User: The target is rubredoxin from Gammaproteobacteria: MNTVVKEETSATTTADLGPRMQCSVCQWIYDPAKGEPMQDVAPGTPWSEVPDNFLCPECSLGKDVFEELASEQNE

The starting antibody Fv, with heavy (HC) and light (LC) chains each numbered sequentially, is: VH: EVKLVESGGGLVQPGGSLSLSCAASGFTFGDYHMTWVRQPPGKALEWLALILKAKLGDTTEYSASVKGRFTISRDNSQSILYLQMNALRAEDSATYYCTRNQEGYFALAYWGQGTTLTVSS VL: DIQMTQSPASLSVSVGETVTITCRATKNIYGALAWYQQKQGRSPQLLVYAADELADGVPSRFSGSGSGTQFSLRINSLQSEDFGNYYCQHQRNLPLTFGGGTKLEIK

Predicted complex (target, then binder):
């Protein structure tokens, strides 16, 4: 008898993907929910998992110019 | 067909001010990042200042050697890049180059002929 | 800041020889490196961007290579018009620092 096991879709599907990251030079924002598919970074990719050869699509600078956006994106 | 022409160089006393300009043609000016680079006589190239393309708000960045003394700006309607230089020092003596980026990169694909600043008493 | 060290500082070679100039970064710049040529009395010209991409109009005897912290510019079959100064520059982050240059003299 199955009682429907409520698959808790694992917390990963509701988990915080971490912060958005902003290029400190051109202000372009990496949003983990959107990814950057043109560089094979799928939606749902946390910044820490973005490849080190990633380039800002607006200015082409690397990951080390990106800064964590404050979590209060609701202000 | 891309052309960059600097002007405004000259002789200035220490502590003085001077404004350089760069007339650009052959491309949609506001679509590109622009950079000033200088070269003291007989020495290496030095990156000075960057202004981003218009869609990115003309955001500016400076090297530590000139931050607070130099101001990069652009007039996108006239296709002119500027460099305002204040509090000039002897070590600012150099040829100053206006540059435009390679599409999609910060590599400097086009360079003007340069204009020379000499700071001496 | 990321510093760029070029070597050699100068060299003297004959037409037809193959030359390699190197550039070392103090931190990983991946492939974010450009090479410039500056002939005496002239403005610099872009030779290579993204470590190994030739700029438009640059002869195929020029090639760039490397990644990480070690990079090379190679000139095969050197021509008399190739003399001058060569500079590398990184584009990984700000400041966009140049190397100190390499003076190439033709015997």
């Amino acid at each position: 008898m199955n009682t429907v096991v409520k698959e808790e879709t694992s917390a990963t599907t509701t988990a915080d993907l971490g912060p958005r990251m902003q290029c400190s030079v051109c202000q372009w924002i990496y949003d983990p929910a959107k990814g950057e598919p043109m560089q094979d970074v799928a939606p749902g990719t946390p910044w820490s998992e973005v490849p080190d050869n990633f380039l800002c699509p607006e200015c082409s600078l690397g990951k080390d110019v990106f800064e964590e956006l404050a979590s209060e994106q609701n202000e | 067909e891309v052309k960059l022409v600097e002007s405004g160089g000259g002789l200035v006393q220490p502590g003085g001010s001077l404004s350089l300009s760069c007339a650009a043609s052959g491309f949609t000016f506001g679509d590109y990042h622009m950079t000033w680079v200088r070269q003291p006589p007989g020495k290496a190239l030095e990156w000075l200042a960057l202004i981003l393309k218009a869609k990115l708000g003309d955001t500016t960045e400076y090297s530590a050697s000139v931050k607070g003394r130099f101001t990069i700006s652009r007039d996108n309607s006239q296709s002119i890049l500027y460099l305002q230089m204040n509090a000039l020092r002897a070590e600012d003596s150099a040829t100053y180059y206006c540059t435009r980026n390679q599409e999609g990169y910060f590599a400097l694909a086009y360079w003007g002929q340069g204009t020379t600043l000499t700071v001496s008493s | 800041d990321i510093q760029m060290t070029q070597s050699p500082a100068s060299l003297s070679v004959s037409v037809g020889e193959t030359v390699t100039i190197t550039c070392r970064a103090t931190k990983n710049i991946y492939g974010a490196l450009a090479w410039y040529q500056q002939k005496q009395g002239r403005s610099p010209q872009l030779l290579v961007y993204a470590a190994d991409e030739l700029a438009d109009g640059v002869p195929s005897r020029f090639s760039g290579s490397g990644s990480g912290t070690q990079f090379s510019l190679r000139i095969n079959s050197l021509q008399s018009e190739d003399f001058g100064n060569y500079y590398c520059q990184h584009q990984r982050n700000l400041p966009l620092t140049f190397g100190g240059g390499t003076k190439l003299e033709i015997k």

All structures and effects here come from comparing computed predictions, not from measurement.

In the first trial, is HC L56I+G104Y+F106Y bad news for binding?

Expert: No, the prediction is neutral. HC I56 still rests against target C26, and HC Y104 keeps the backbone hydrogen bond to target S60. HC Y106 stays against target C59 and L61 and adds a hydrogen bond to the C59 backbone, but the combination gains nothing. The starting design remains the parent.

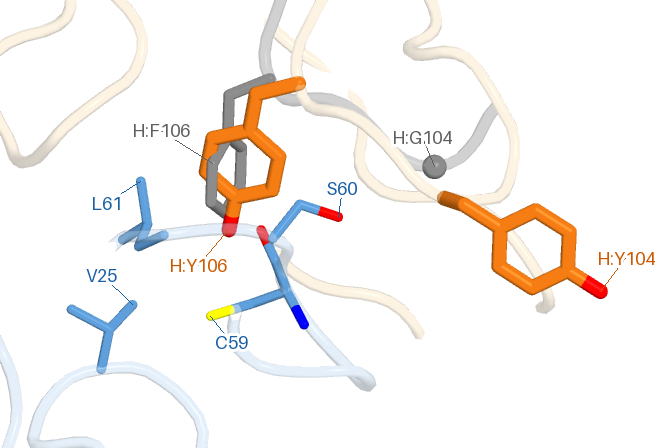
HC F106Y and G104Y near target V25, C59, S60 and L61, with old side chains gray, new ones orange and target residues blue. These views use one predicted model apiece and draw its polar contacts as dashes; the discussion ignores those that don't recur across predictions.

User: Pick the word for binding with HC G104A: stronger or weaker?

Expert: Neither; it is predicted to be about equal. This CDR-H3 position bonds to target S60 through its backbone, which alanine supplies just as glycine does.

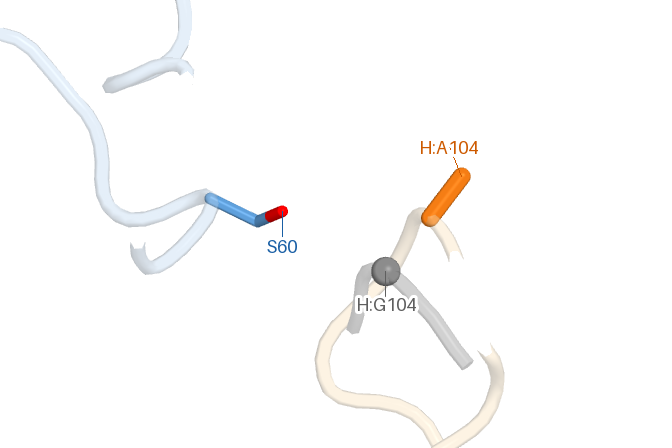
HC G104A beside target S60.

User: Would LC R92Y be worth keeping?

Expert: Not especially; predicted binding barely changes. In CDR-L3, arginine's salt bridge to target D64 and hydrogen bond to the target D52 backbone disappear. Tyrosine keeps the backbone bond to target G62, still lies against G62 and D64, and bonds to the target K63 backbone. LC N93 stops packing against D64, while LC K27 gains a salt bridge to it, perhaps compensating.

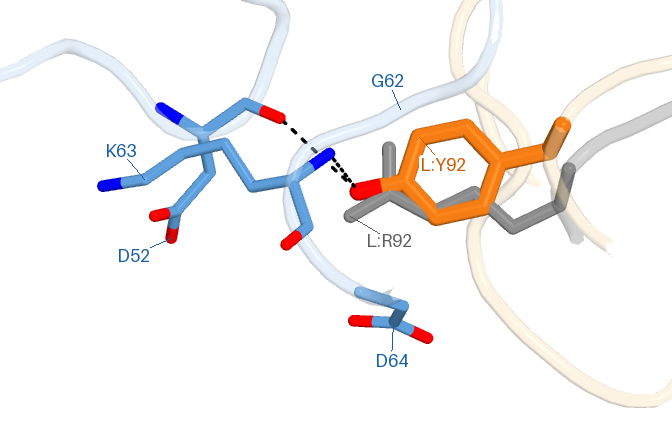
LC R92Y with target D52, G62, K63 and D64.

User: Is HC G104D bad news?

Expert: No, it's neutral news in the model. Aspartate also preserves the backbone bond to target S60, suggesting that the side chain matters little here.

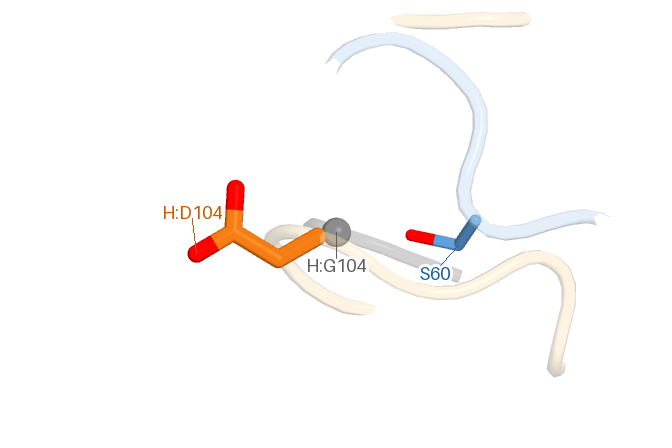
HC G104D beside target S60.

User: Stronger or weaker with HC L52Y?

Expert: Far weaker, by prediction. This CDR-H2 leucine nestles against target V25 and C26, and with tyrosine the antibody can no longer be placed reliably. A bulky ring may not fit that hydrophobic spot.

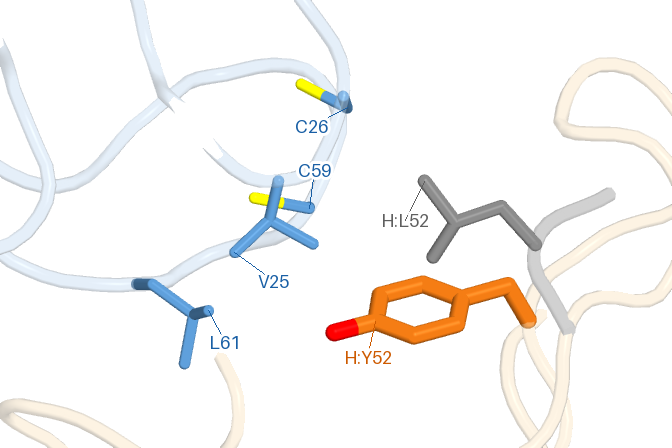
HC L52Y with target V25, C26, C59 and L61.

User: If HC L52F+L56I+F106Y were adopted, would it be worth keeping?

Expert: No, predicted binding declines sharply. The parent's residues cover target V25, C26, C59 and L61, whereas the variant has no trustworthy binding arrangement. HC L52F is the likeliest cause, since the other edits were tolerated in the first trial, though it is not tested alone.

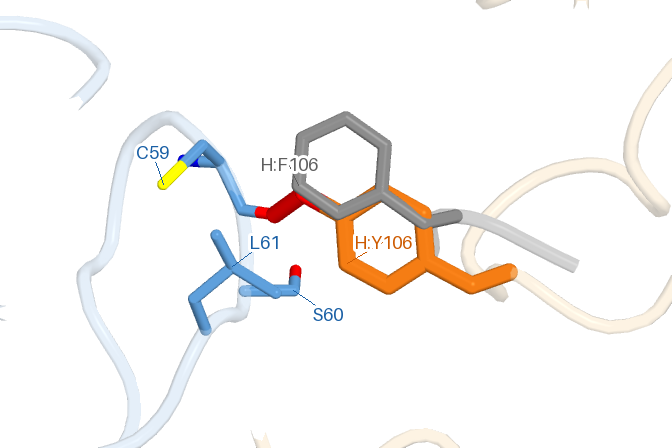
HC F106Y with target C59, S60 and L61.

User: Real talk, does HC L56N hurt binding?

Expert: No, the computed effect is neutral. Asparagine keeps this CDR-H2 leucine's contact with target C26 and adds a hydrogen bond to its backbone. That bond may only repay the cost of taking a polar group out of water.

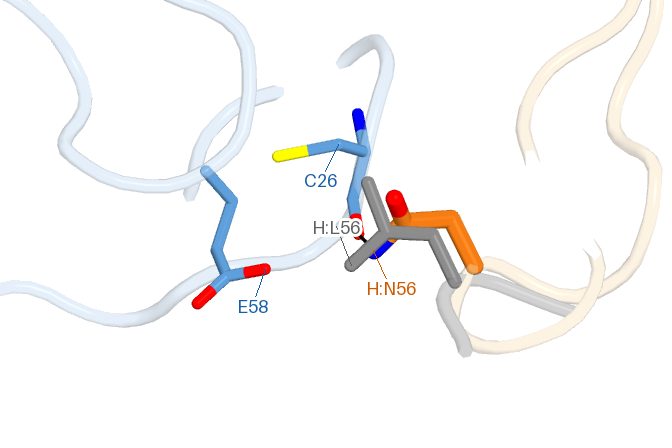
HC L56N near target C26 and E58.

User: Which word fits LC R92D, stronger or weaker?

Expert: Neither; modelled binding is about equal. Aspartate loses arginine's bond to target D52 and replaces the salt bridge to target D64 with a nearby like charge. It does keep the backbone bond to target G62, and it bonds to the D64 backbone. The antibody shifts: HC L52 leaves target V25 and LC N93 leaves D64, while HC H33 engages target E58 and C59, and HC F106 meets target S60. These gains may offset the losses.

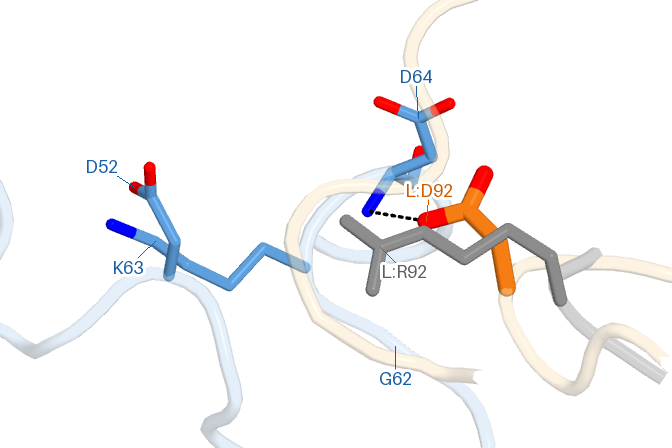
LC R92D with target D52, G62, K63 and D64.

User: Is HC F106M worth adopting?

Expert: Yes, predicted binding improves, and this variant becomes the parent. Methionine in CDR-H3 lies against target C59 and L61 just as phenylalanine does, so the contacts alone don't explain the gain. A flexible hydrophobic chain may follow this surface better than a rigid ring.

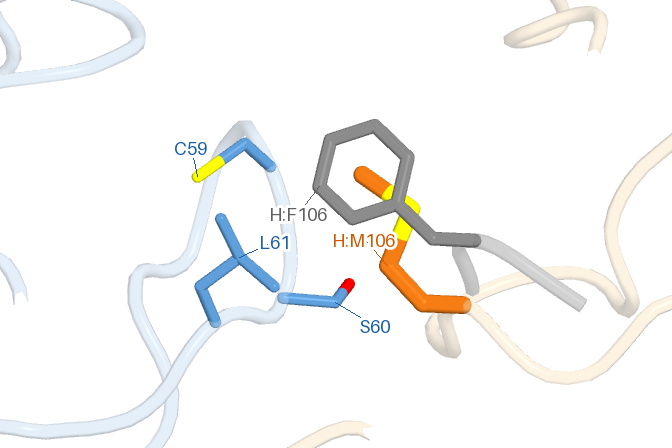
HC F106M with target C59, S60 and L61.

User: Is LC N93D bad news for binding?

Expert: Yes, predicted binding suffers. Asparagine touches target D64 and hydrogen-bonds to it, while aspartate loses both interactions and puts a negative charge beside it. Repulsion plausibly outweighs a new salt bridge between LC K27 and D64.

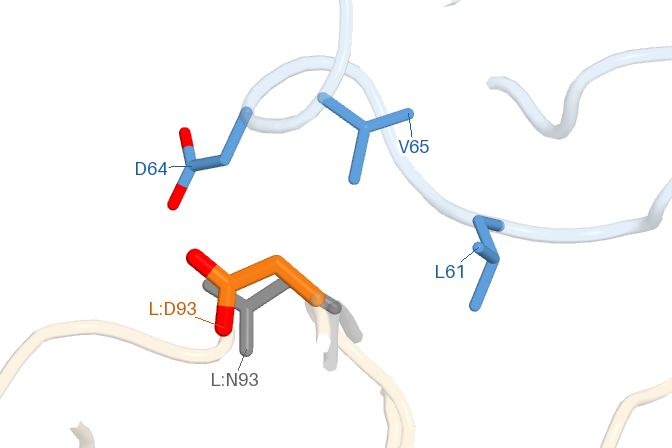
LC N93D near target L61, D64 and V65.

User: Does LC R92G make binding stronger or weaker?

Expert: Weaker, the model predicts. Glycine only grazes target G62, D64 and V65, losing arginine's hydrogen bonds and salt bridge. HC L52 also loses target C26 and HC M106 loses target C59, although HC H33 picks up C59 and LC K27 pairs with D64. Tyrosine and aspartate were tolerated, so lost packing and the lost G62 backbone bond probably matter more than charge.

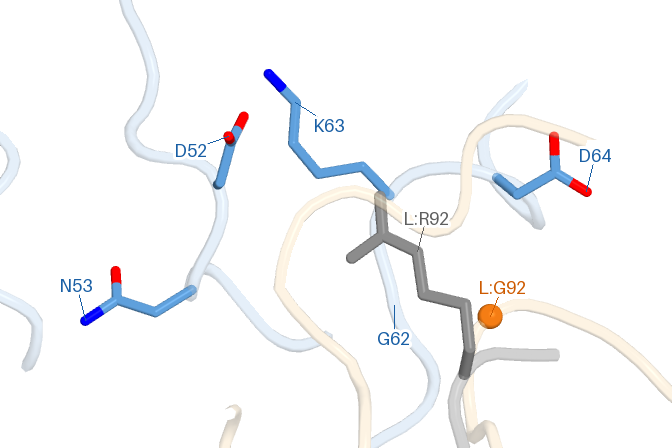
LC R92G with target D52, N53, G62, K63 and D64.

User: Would HC L52H+K53G+Y105V be worth keeping?

Expert: No, predicted binding falls steeply, leaving no dependable placement on the target. In the parent, HC L52 contacts target V25 and C26, HC K53 forms a salt bridge with target E58, and HC Y105 leans on target L55. The blame can't be divided, though a ring at HC 52 again accompanies a large drop.

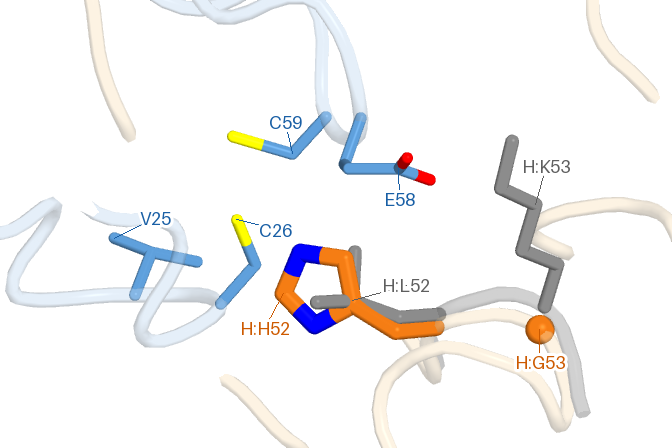
HC L52H and K53G, overlaid on the parent's pose, with target V25, C26, E58 and C59.

User: Does LC Y30A+A32S+R92Y spell trouble?

Expert: No, good news: predicted binding rises, and all three edits join the parent. In CDR-L1, LC A30 retains tyrosine's contacts with target D52 and N53, and LC S32 brushes target L55, where alanine had no steady contact. LC Y92 gives up arginine's D52 bond and its salt bridge to target D64, but keeps the packing and the backbone bond to target G62. LC N28 now bonds to D52 and LC K27 pairs with D64. LC R92Y alone was neutral on an earlier parent, so no single edit can be credited.

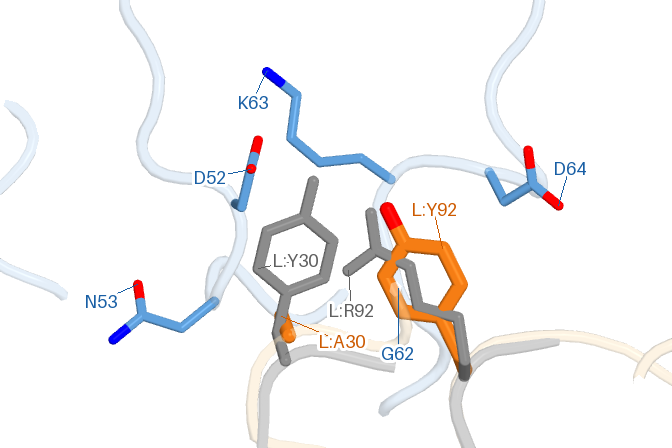
LC R92Y and Y30A with target D52, N53, G62, K63 and D64.

User: Pick the word for LC Y92K: stronger or weaker?

Expert: Neither; expected binding is about equal, so tyrosine stays. Lysine trades packing against target G62 for a hydrogen bond to the target D52 backbone. The G62 backbone bond and the contact with target D64 persist.

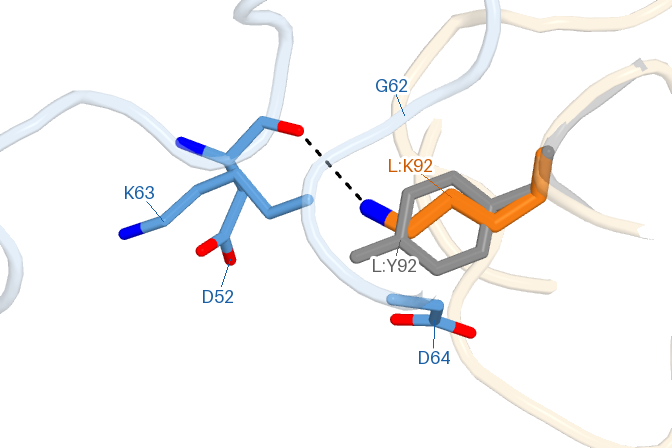
LC Y92K with target D52, G62, K63 and D64.

User: Is HC L108F + LC Q91D + LC N93T worth adopting?

Expert: Not especially; computed binding barely changes. HC 108 has no steady target contact either way, and LC 91 only skims the target around S60 and L61. LC T93 loses asparagine's hydrogen bond and close packing with target D64, which suggests that these are dispensable, at least in this combination.

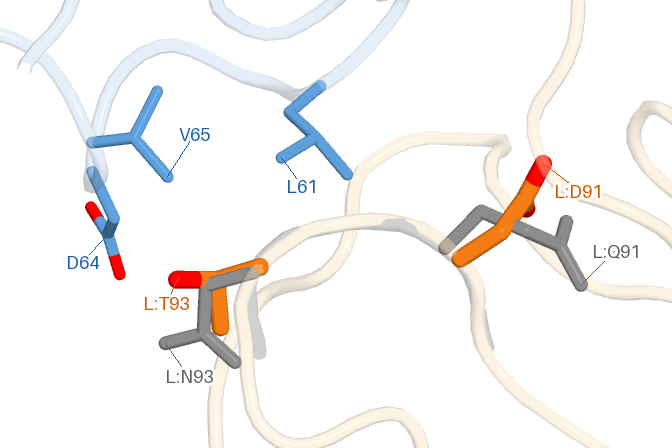
LC N93T and Q91D near target L61, D64 and V65.

User: Is LC L94K bad news?

Expert: Yes, binding is predicted to suffer. This CDR-L3 leucine spans target V25 and L61, whereas lysine holds only V25. New contacts from HC E61 to target V25, LC N93 to target V65 and LC L96 to target L61 don't rescue it. A charged side chain probably suits this hydrophobic patch poorly.

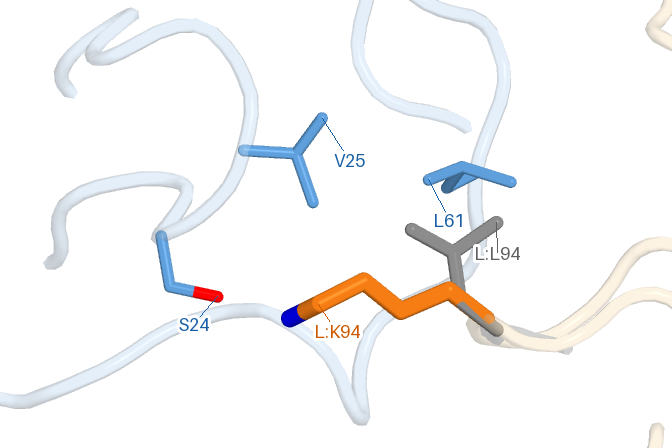
LC L94K with target S24, V25 and L61.

User: Which design comes out best overall?

Expert: The one carrying HC F106M and LC Y30A+A32S+R92Y, which has a confidently modelled interface and is predicted to bind far better than the start: VH: EVKLVESGGGLVQPGGSLSLSCAASGFTFGDYHMTWVRQPPGKALEWLALILKAKLGDTTEYSASVKGRFTISRDNSQSILYLQMNALRAEDSATYYCTRNQEGYMALAYWGQGTTLTVSS VL: DIQMTQSPASLSVSVGETVTITCRATKNIAGSLAWYQQKQGRSPQLLVYAADELADGVPSRFSGSGSGTQFSLRINSLQSEDFGNYYCQHQYNLPLTFGGGTKLEIK

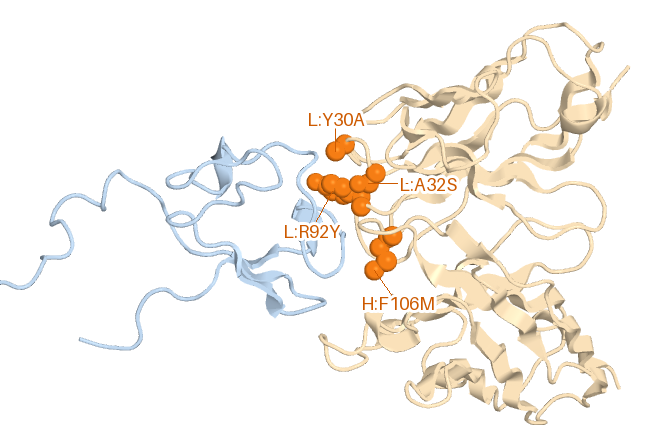
The final complex, with the target pale blue, the binder pale orange and side chains that differ from the start as orange spheres.

User: What does this target want from a binder?

Expert: The predictions favor nonaromatic hydrophobic side chains over target V25, C26, C59 and L61: leucine at HC 52 and LC 94, and methionine at HC 106. Around that patch, the favored design meets the target's acids with positive or polar partners: HC K53 and K55 at E58, LC K27 and N93 at D64, and LC N28 at D52.

Backbone bonds allow more freedom. HC 104 reaches target S60 with every residue tried, and LC 92 holds target G62 with all those tried except glycine. HC 56 also tolerates isoleucine or asparagine. The predictions argue against rings at HC 52, glycine at LC 92, aspartate at LC 93 and lysine at LC 94.